# Tuning a nanobody against ribosomal protein uS17

The target is the bacterial small ribosomal subunit protein uS17.

Target sequence: MSERGFNRTIKGVVVSNKMDKTIVIRAERLVKHPVFHKYTRKHVKYMVHDEKNECKVGDTVIVMESRPLSRLKRWRMLRIVAKAE

Starting nanobody, numbered sequentially rather than by an antibody scheme: QVQLVESGGGLVQAGGTLKLSCAASGSISSFYRMAWYRQAPGKQRELVASINKFGGTYYADSVKGRFTISKDNAENTLYLRMNSLKPEDTAVYYCKAWSYEGDTEIPYWGQGTQVTVSS

Here is the predicted structure of the unmutated complex.
């Protein structure tokens, strides 16, 4: 949801869970090329707070934007929607 | 099945206080967002306040400083405390909540409660 008055949510895949209560996810963004005015897909990494240490590499998750927990950590793990096998 | 039921509305003098409640039939800890909306006659429904699972809140400019949204997971209830009420706050107030099923957002609405502020 990206309406005014609501924190954003994004879907991504966990690519790292090496840090305590912290995962890194990879998500896709459509980025408009400034010269050609075409959209391309870019992968962006986000640091996400995982309070319960429940995420594993390969999991698909939904995360919610929150007040910064640190300079780089502005997202919280909301839900695992698919687990890695 | 999830049901949301608002209560606490009524008639109040300008400058008065009301506290609205929204009781959920399931655990409100499963909702990642909850909100109060209102709709005055002849106007579009508008967001009044929201609260997310992690405690982040938002208030419309027209109510900021006068209204407070909160939730109580143990009571399965969302609240809206309304202070310094004005005739312009007269509306039907609706509770809304969101959950996920898989990666799909599922919204739920209450039936609404009338708030009338007289001069």
């Amino acid at each position: 949801m990206s309406e005014r008055g609501f924190n954003r949510t994004i879907k991504g895949v966990v690519v790292s869970n090496k840090m305590d209560k912290t995962i890194v996810i990879r998500a896709e963004r459509l980025v408009k090329h400034p010269v050609f005015h075409k959209y391309t897909r870019k992968h962006v990494k986000y640091m996400v707070h995982d309070e319960k240490n429940e995420c594993k590499v390969g999991d698909t998750v939904i995360v919610m934007e929150s007040r910064p927990l640190s300079r780089l950590k502005r997202w919280r793990m909301l839900r695992i929607v698919a687990k890695a096998e | 099945q999830v049901q949301l039921v608002e209560s606490g509305g009524g008639l109040v003098q300008a400058g008065g206080t009301l506290k609205l409640s929204c009781a959920a039939s399931g655990s409100i800890s499963s909702f990642y967002r909850m909100a109060w909306y209102r709709q005055a006659p002849g106007k579009q429904r508008e967001l009044v306040a929201s609260i997310n699972k992690f405690g982040g809140t938002y208030y419309a400019d027209s109510v900021k400083g006068r209204f407070t949204i909160s939730k109580d997971n143990a009571e399965n209830t969302l609240y809206l405390r309304m202070n310094s009420l004005k005739p312009e706050d007269t509306a039907v107030y609706y509770c809304k909540a969101w959950s996920y099923e898989g990666d799909t957002e599922i919204p739920y609405w209450g039936q609404g409660t009338q708030v009338t502020v007289s001069s």

All structures and binding changes described here are computational predictions, not experimental observations.

## 1. N52F

In the binder's CDR2, N52 hydrogen-bonds to target N7 and rests against target M64. What does N52F do?

Prediction: The variant is predicted to bind far worse, so the starting design remains the parent sequence. No reliable bound structure emerges. Phenylalanine cannot form the amide's hydrogen bond, and its ring may be too large for the space.

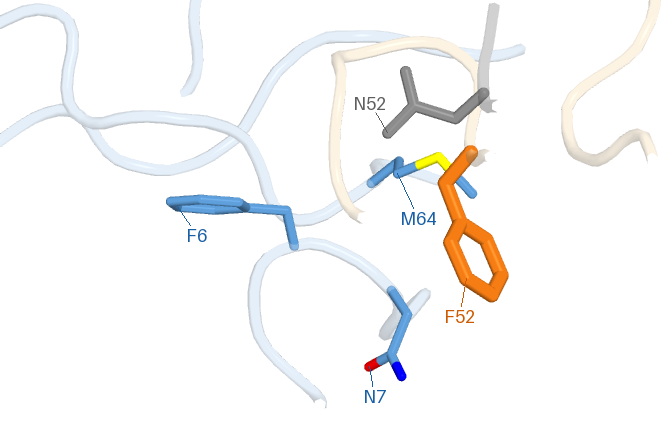
N52F near target F6, N7 and M64, with the old side chain in gray, the new one in orange and target residues in blue. The close-ups each come from a single predicted structure, whose polar contacts are dashed; the text counts only contacts that most of the models share.

## 2. Y58W and Y100N

Binder Y58 in CDR2 lies against target R4 and G5. Binder Y100 in CDR3 hydrogen-bonds to target T9 and contacts I62, L78 and R79. How do Y58W and Y100N fare together?

Prediction: The pair comes out far behind in the prediction and is dropped. Its placement on the target is uncertain. Losing the ring at 100 could cost hydrophobic contact, but neither mutation can be blamed individually.

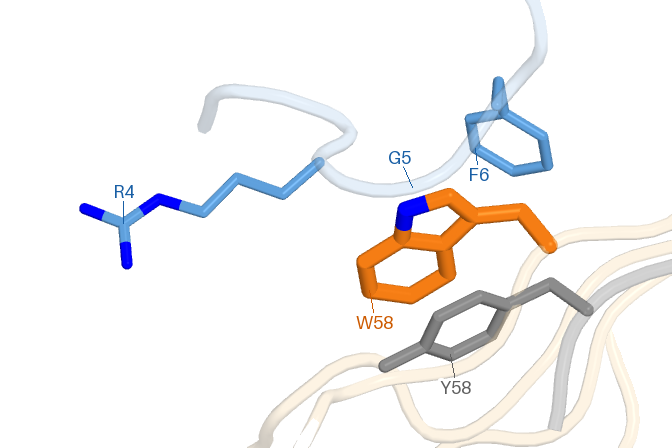
Y58W with target R4, G5 and F6.

## 3. K53L

K53, in the binder's CDR2, only grazes target L78. What follows when K53L puts a hydrophobic side chain there?

Prediction: This mutation is expected to reduce affinity, and the parent sequence stays. Leucine also makes only marginal contact with L78, so it removes a charge without adding packing. The contacts do not otherwise explain the loss.

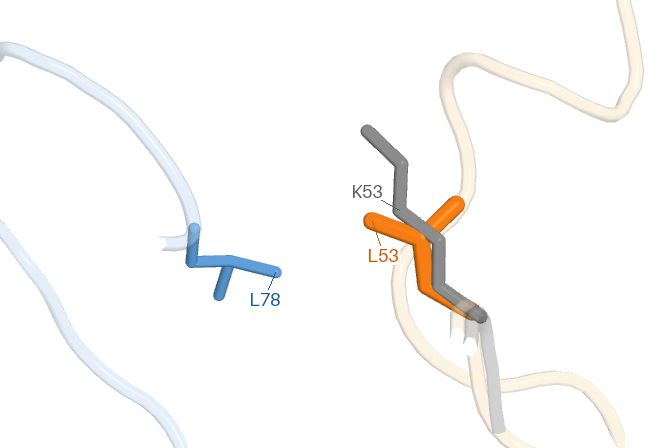
K53L beside target L78.

## 4. Y32I

The binder's CDR1 residue Y32 lies across target strand residues T9, M64 and L78. How does Y32I compare?

Prediction: The variant is predicted to bind better and becomes the parent sequence. I32 keeps only the contact with L78. Elsewhere, binder E105 gains a hydrogen bond to target T9, while binder Y58 loses its packing against target R4. A smaller residue may let neighboring side chains settle more favorably, even though it touches less of the target itself.

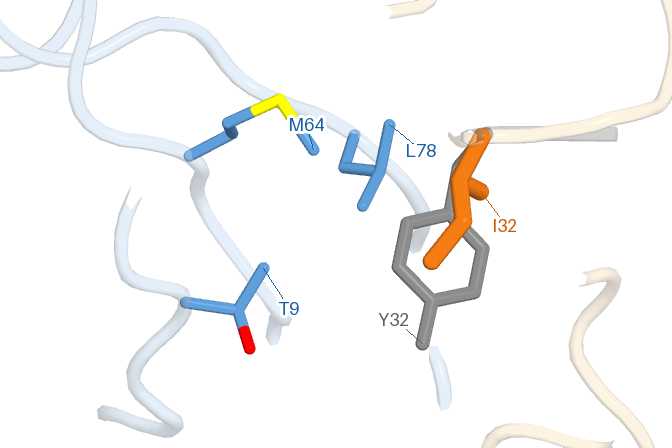
Y32I with target T9, M64 and L78.

## 5. K53Y

Binder K53 still sits at the edge of contact with target L78. Does K53Y change the picture?

Prediction: Expected affinity is about the same, and the mutation is not kept. The tyrosine ring does pack against L78, which shows that an added contact need not bring a predicted gain.

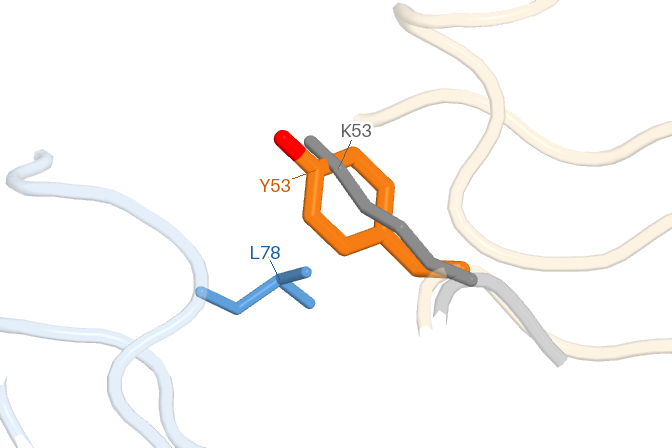
K53Y beside target L78.

## 6. I32Y and T57I

Binder I32 contacts target L78, while binder T57 in CDR2 has no lasting contact with the target. What is the effect of I32Y with T57I?

Prediction: This variant comes out behind in the prediction, leaving the parent sequence unchanged. Y32 meets target M64 and L78, and I57 stays out of the interface. Binder E105 loses its hydrogen bond to target T9, and binder A35 loses contact with target F6. The result fits a cost for tyrosine at 32, though T57I may contribute.

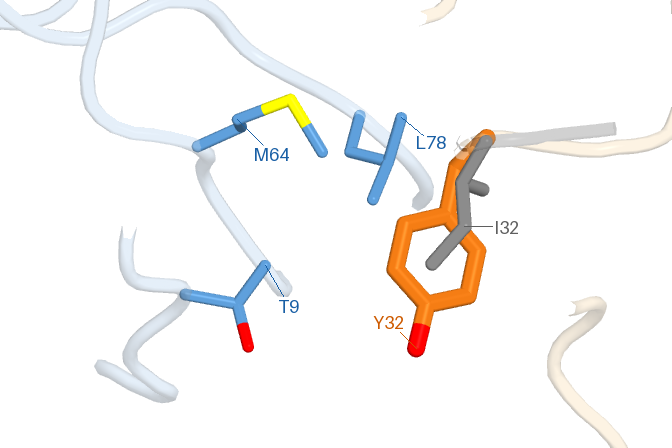
I32Y with target T9, M64 and L78.

## 7. I32S and K53Y

Binder I32 rests on target L78, which binder K53 only brushes. What happens when I32S and K53Y are combined?

Prediction: Together they are expected to enhance affinity, and both enter the parent sequence. S32 hardly reaches target M64 and L78, while Y53 packs against L78. Target T9 now hydrogen-bonds to binder R33 instead of E105. Since K53Y alone is neutral, serine appears to make the difference, perhaps by leaving room for R33. Whether it needs Y53 alongside is untested.

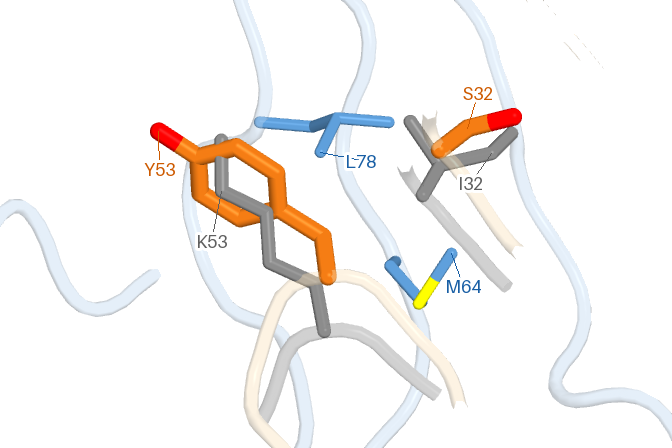
I32S and K53Y with target M64 and L78.

## 8. R33L

R33 in the binder's CDR1 lies against target M1 and F6, and hydrogen-bonds to T9 and the backbone of N7. How does R33L fare?

Prediction: A large drop in affinity is expected, so R33 stays. The variant cannot be placed on the target with confidence. Leucine is greasy enough for packing, but it lacks arginine's reach and hydrogen-bond donors, which probably matter here.

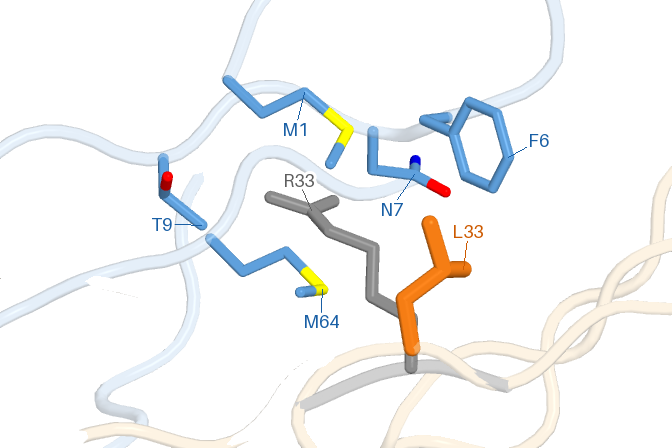
R33L laid onto the parent's pose, with target M1, F6, N7, T9 and M64.

## 9. T57E and S99T

Neither T57 in the binder's CDR2 nor S99 in its CDR3 touches the target consistently. What do T57E and S99T do?

Prediction: The variant comes out roughly level in the prediction and is not carried forward. Neither new residue makes steady contact, which may be why the added charge and methyl group are tolerated.

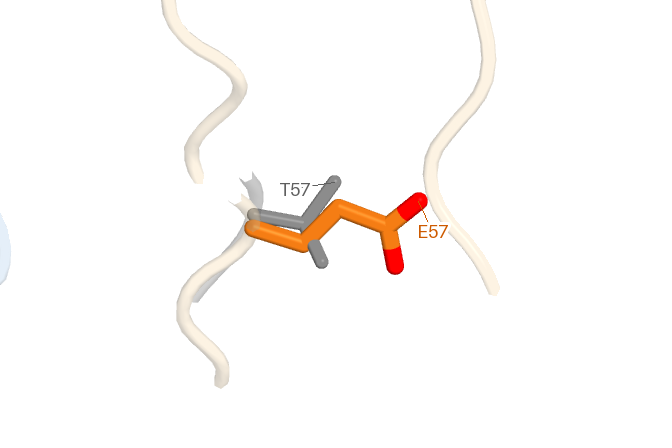
T57E, with no target residue near enough to draw.

## 10. G102E

In the parent sequence, CDR3 residue G102 only skims target R79 and V81. What does G102E bring?

Prediction: It is predicted to bind far worse, and glycine is retained. With no dependable structure for the complex, contacts cannot explain the result. Glycine may permit a loop conformation that glutamate disfavors, outweighing any attraction to target R79.

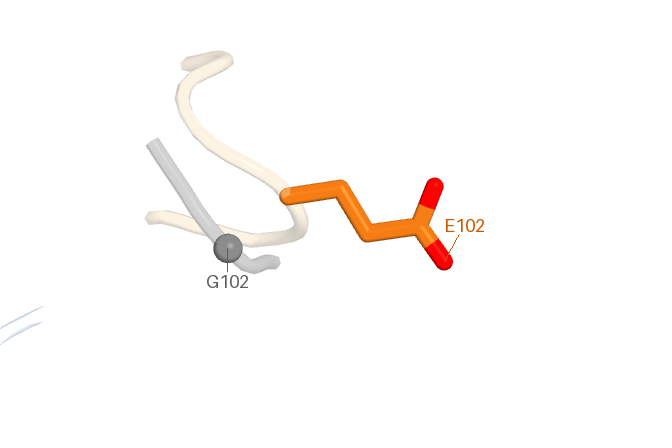
G102E, with no target residue near enough to draw.

## 11. S32Y and Y53S

Binder S32 makes slight contact with target M64 and L78, and binder Y53 leans on L78. What if S32Y and Y53S exchange their side chains?

Prediction: The exchange falls far behind in the prediction and is discarded. Y32 packs against target M64 and L78, while S53 scarcely reaches L78. Binder R33 loses its hydrogen bond to target T9. Binder D103 shifts its packing from target K11 to V81, and the backbone of binder G102 gains a hydrogen bond to target R79. Bulk at 32 again seems to disturb other contacts, although its effect cannot be separated from that of Y53S.

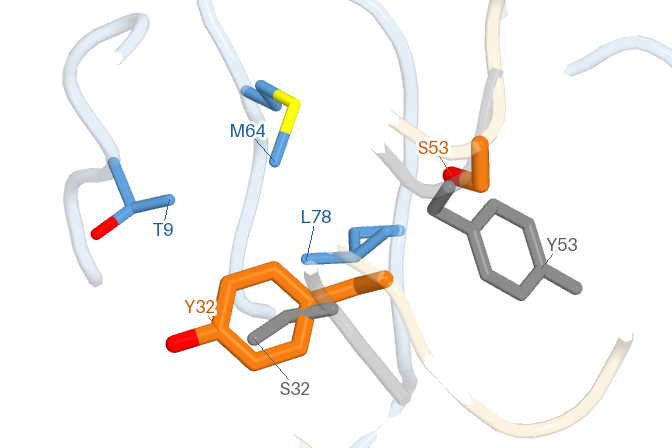
S32Y and Y53S with target T9, M64 and L78.

## 12. F54Y

F54 in the binder's CDR2 nestles against target M64, R76 and L78. What is the effect of adding a hydroxyl through F54Y?

Prediction: The mutation is expected to reduce affinity sharply and is not adopted. The model finds no convincing bound arrangement. The hydroxyl may crowd the site or become buried without a hydrogen-bond partner.

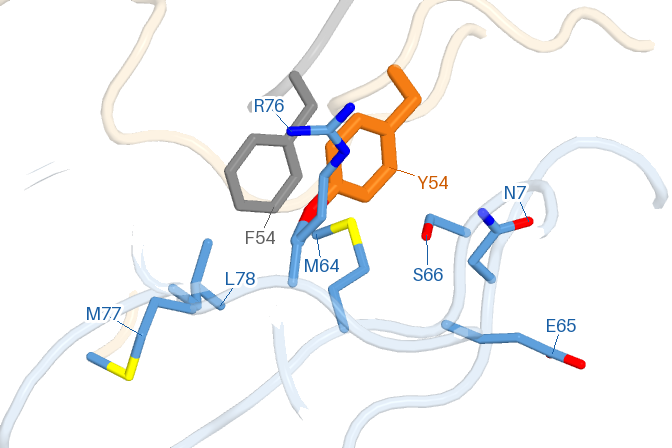
F54Y with nearby target residues, including M64, R76 and L78.

## 13. R33Y and Y58H

Binder R33 contacts target M1 and F6 and hydrogen-bonds to T9 and the N7 backbone. Binder Y58 now hydrogen-bonds to target R4 and lies against G5. How does R33Y with Y58H compare?

Prediction: Binding is predicted to be far worse, and the parent sequence stands. The new contacts cannot be assigned reliably. Tyrosine is unlikely to reproduce arginine's hydrogen bonding, in line with R33L, but Y58H could share the responsibility.

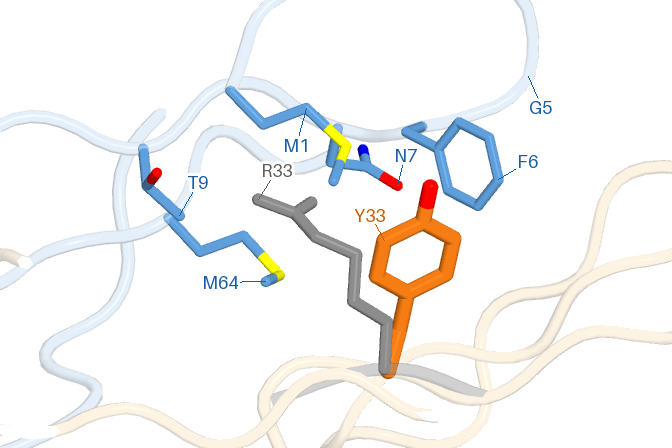
R33Y laid onto the parent's pose, with target residues including M1, F6, N7 and T9.

## 14. F54W

Binder F54 contacts the patch formed by target M64, R76 and L78. How does the larger ring system of F54W fare?

Prediction: Tryptophan comes out far behind in the prediction, so F54 remains. No trustworthy pose results. Together with F54Y, this suggests a site that fits phenylalanine with little tolerance for extra size or polarity.

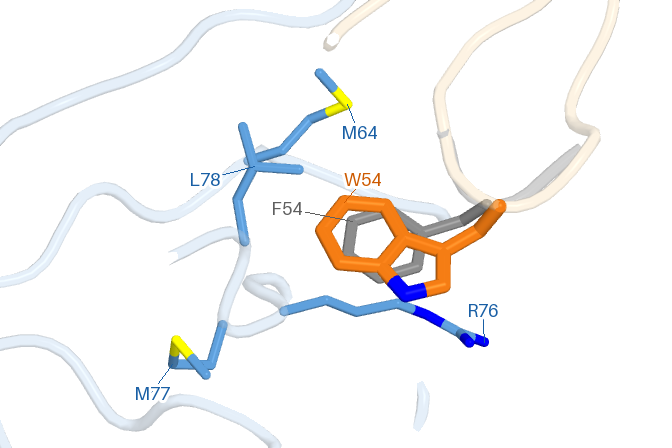
F54W laid onto the parent's pose, with target M64, R76, M77 and L78.

## 15. Y100W

Binder Y100 combines a hydrogen bond to target T9 with packing against I62, L78 and R79. What does Y100W do?

Prediction: The variant is predicted to bind much worse and is set aside. Its bound geometry is unresolved. Tryptophan is still aromatic, but its different shape and donor position probably cannot supply the same packing and hydrogen bond.

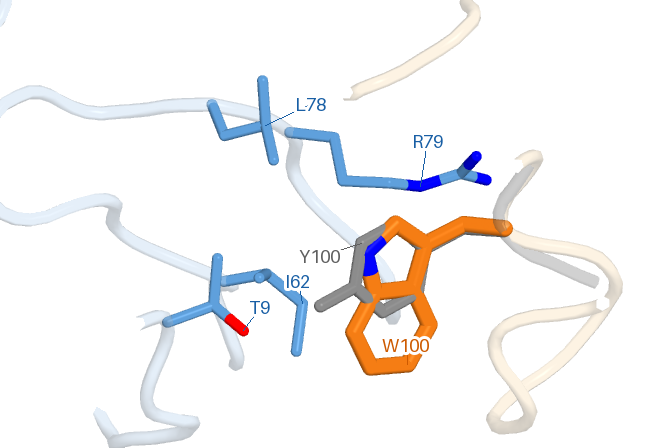
Y100W laid onto the parent's pose, with target T9, I62, L78 and R79.

## 16. Y100D

The target residues around binder Y100 are polar T9, hydrophobic I62 and L78, and positively charged R79. What follows from Y100D?

Prediction: Aspartate is expected to reduce affinity greatly, and Y100 is kept. The complex is too uncertain to read contacts from. A short, charged side chain probably leaves the hydrophobic patch uncovered and may not reach T9.

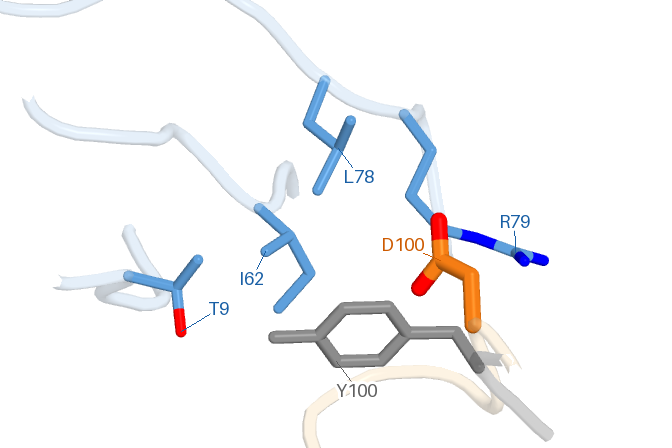
Y100D laid onto the parent's pose, with target T9, I62, L78 and R79.

## What this target wants from a binder

The best design is variant 7, which carries Y32S and K53Y relative to the start. It is predicted to bind far better than the starting nanobody, and its interface is modelled with confidence.

Final sequence: QVQLVESGGGLVQAGGTLKLSCAASGSISSFSRMAWYRQAPGKQRELVASINYFGGTYYADSVKGRFTISKDNAENTLYLRMNSLKPEDTAVYYCKAWSYEGDTEIPYWGQGTQVTVSS

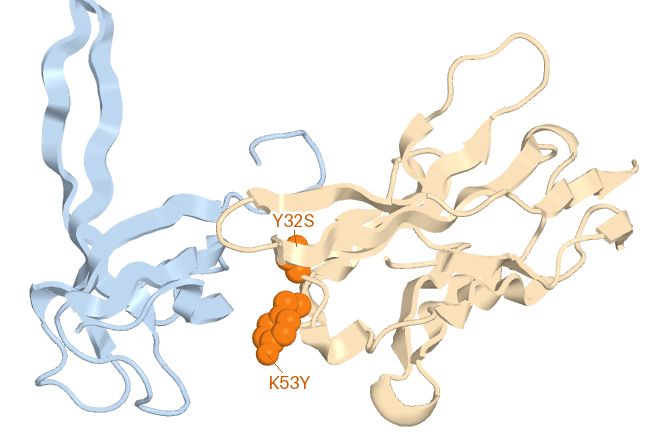
The final complex, with the target in pale blue, the binder in pale orange and the side chains changed by Y32S and K53Y as orange spheres.

The predictions favor a binder that holds both the target's N-terminal loop and its neighboring strands. Along the loop, binder R33, A35, L47, S50 and W98 surround target F6, while binder R33, S50, N52 and Y58 supply hydrogen bonds. A long donor, arginine, is favored at 33, and a compact amide at 52. Binder D103 adds a salt bridge to target K11 on a strand. Binder positions 35, 47, 50, 98 and 103 are never varied, and 58 changes only alongside other mutations, so their preferences remain open.

On the strands, the predictions favor closely matched aromatic rings: phenylalanine at binder position 54, against target M64, R76 and L78, and tyrosine at 100, against target T9, I62, L78 and R79. Binder position 32 does better with something smaller than tyrosine, and best with serine accompanied by Y53.

The computed results argue against enlarging binder residues 52 or 54, replacing R33 or Y100, or placing leucine at 53 or glutamate at 102. The predicted gains come with trimming a side chain beside the main contacts while leaving those contacts in place.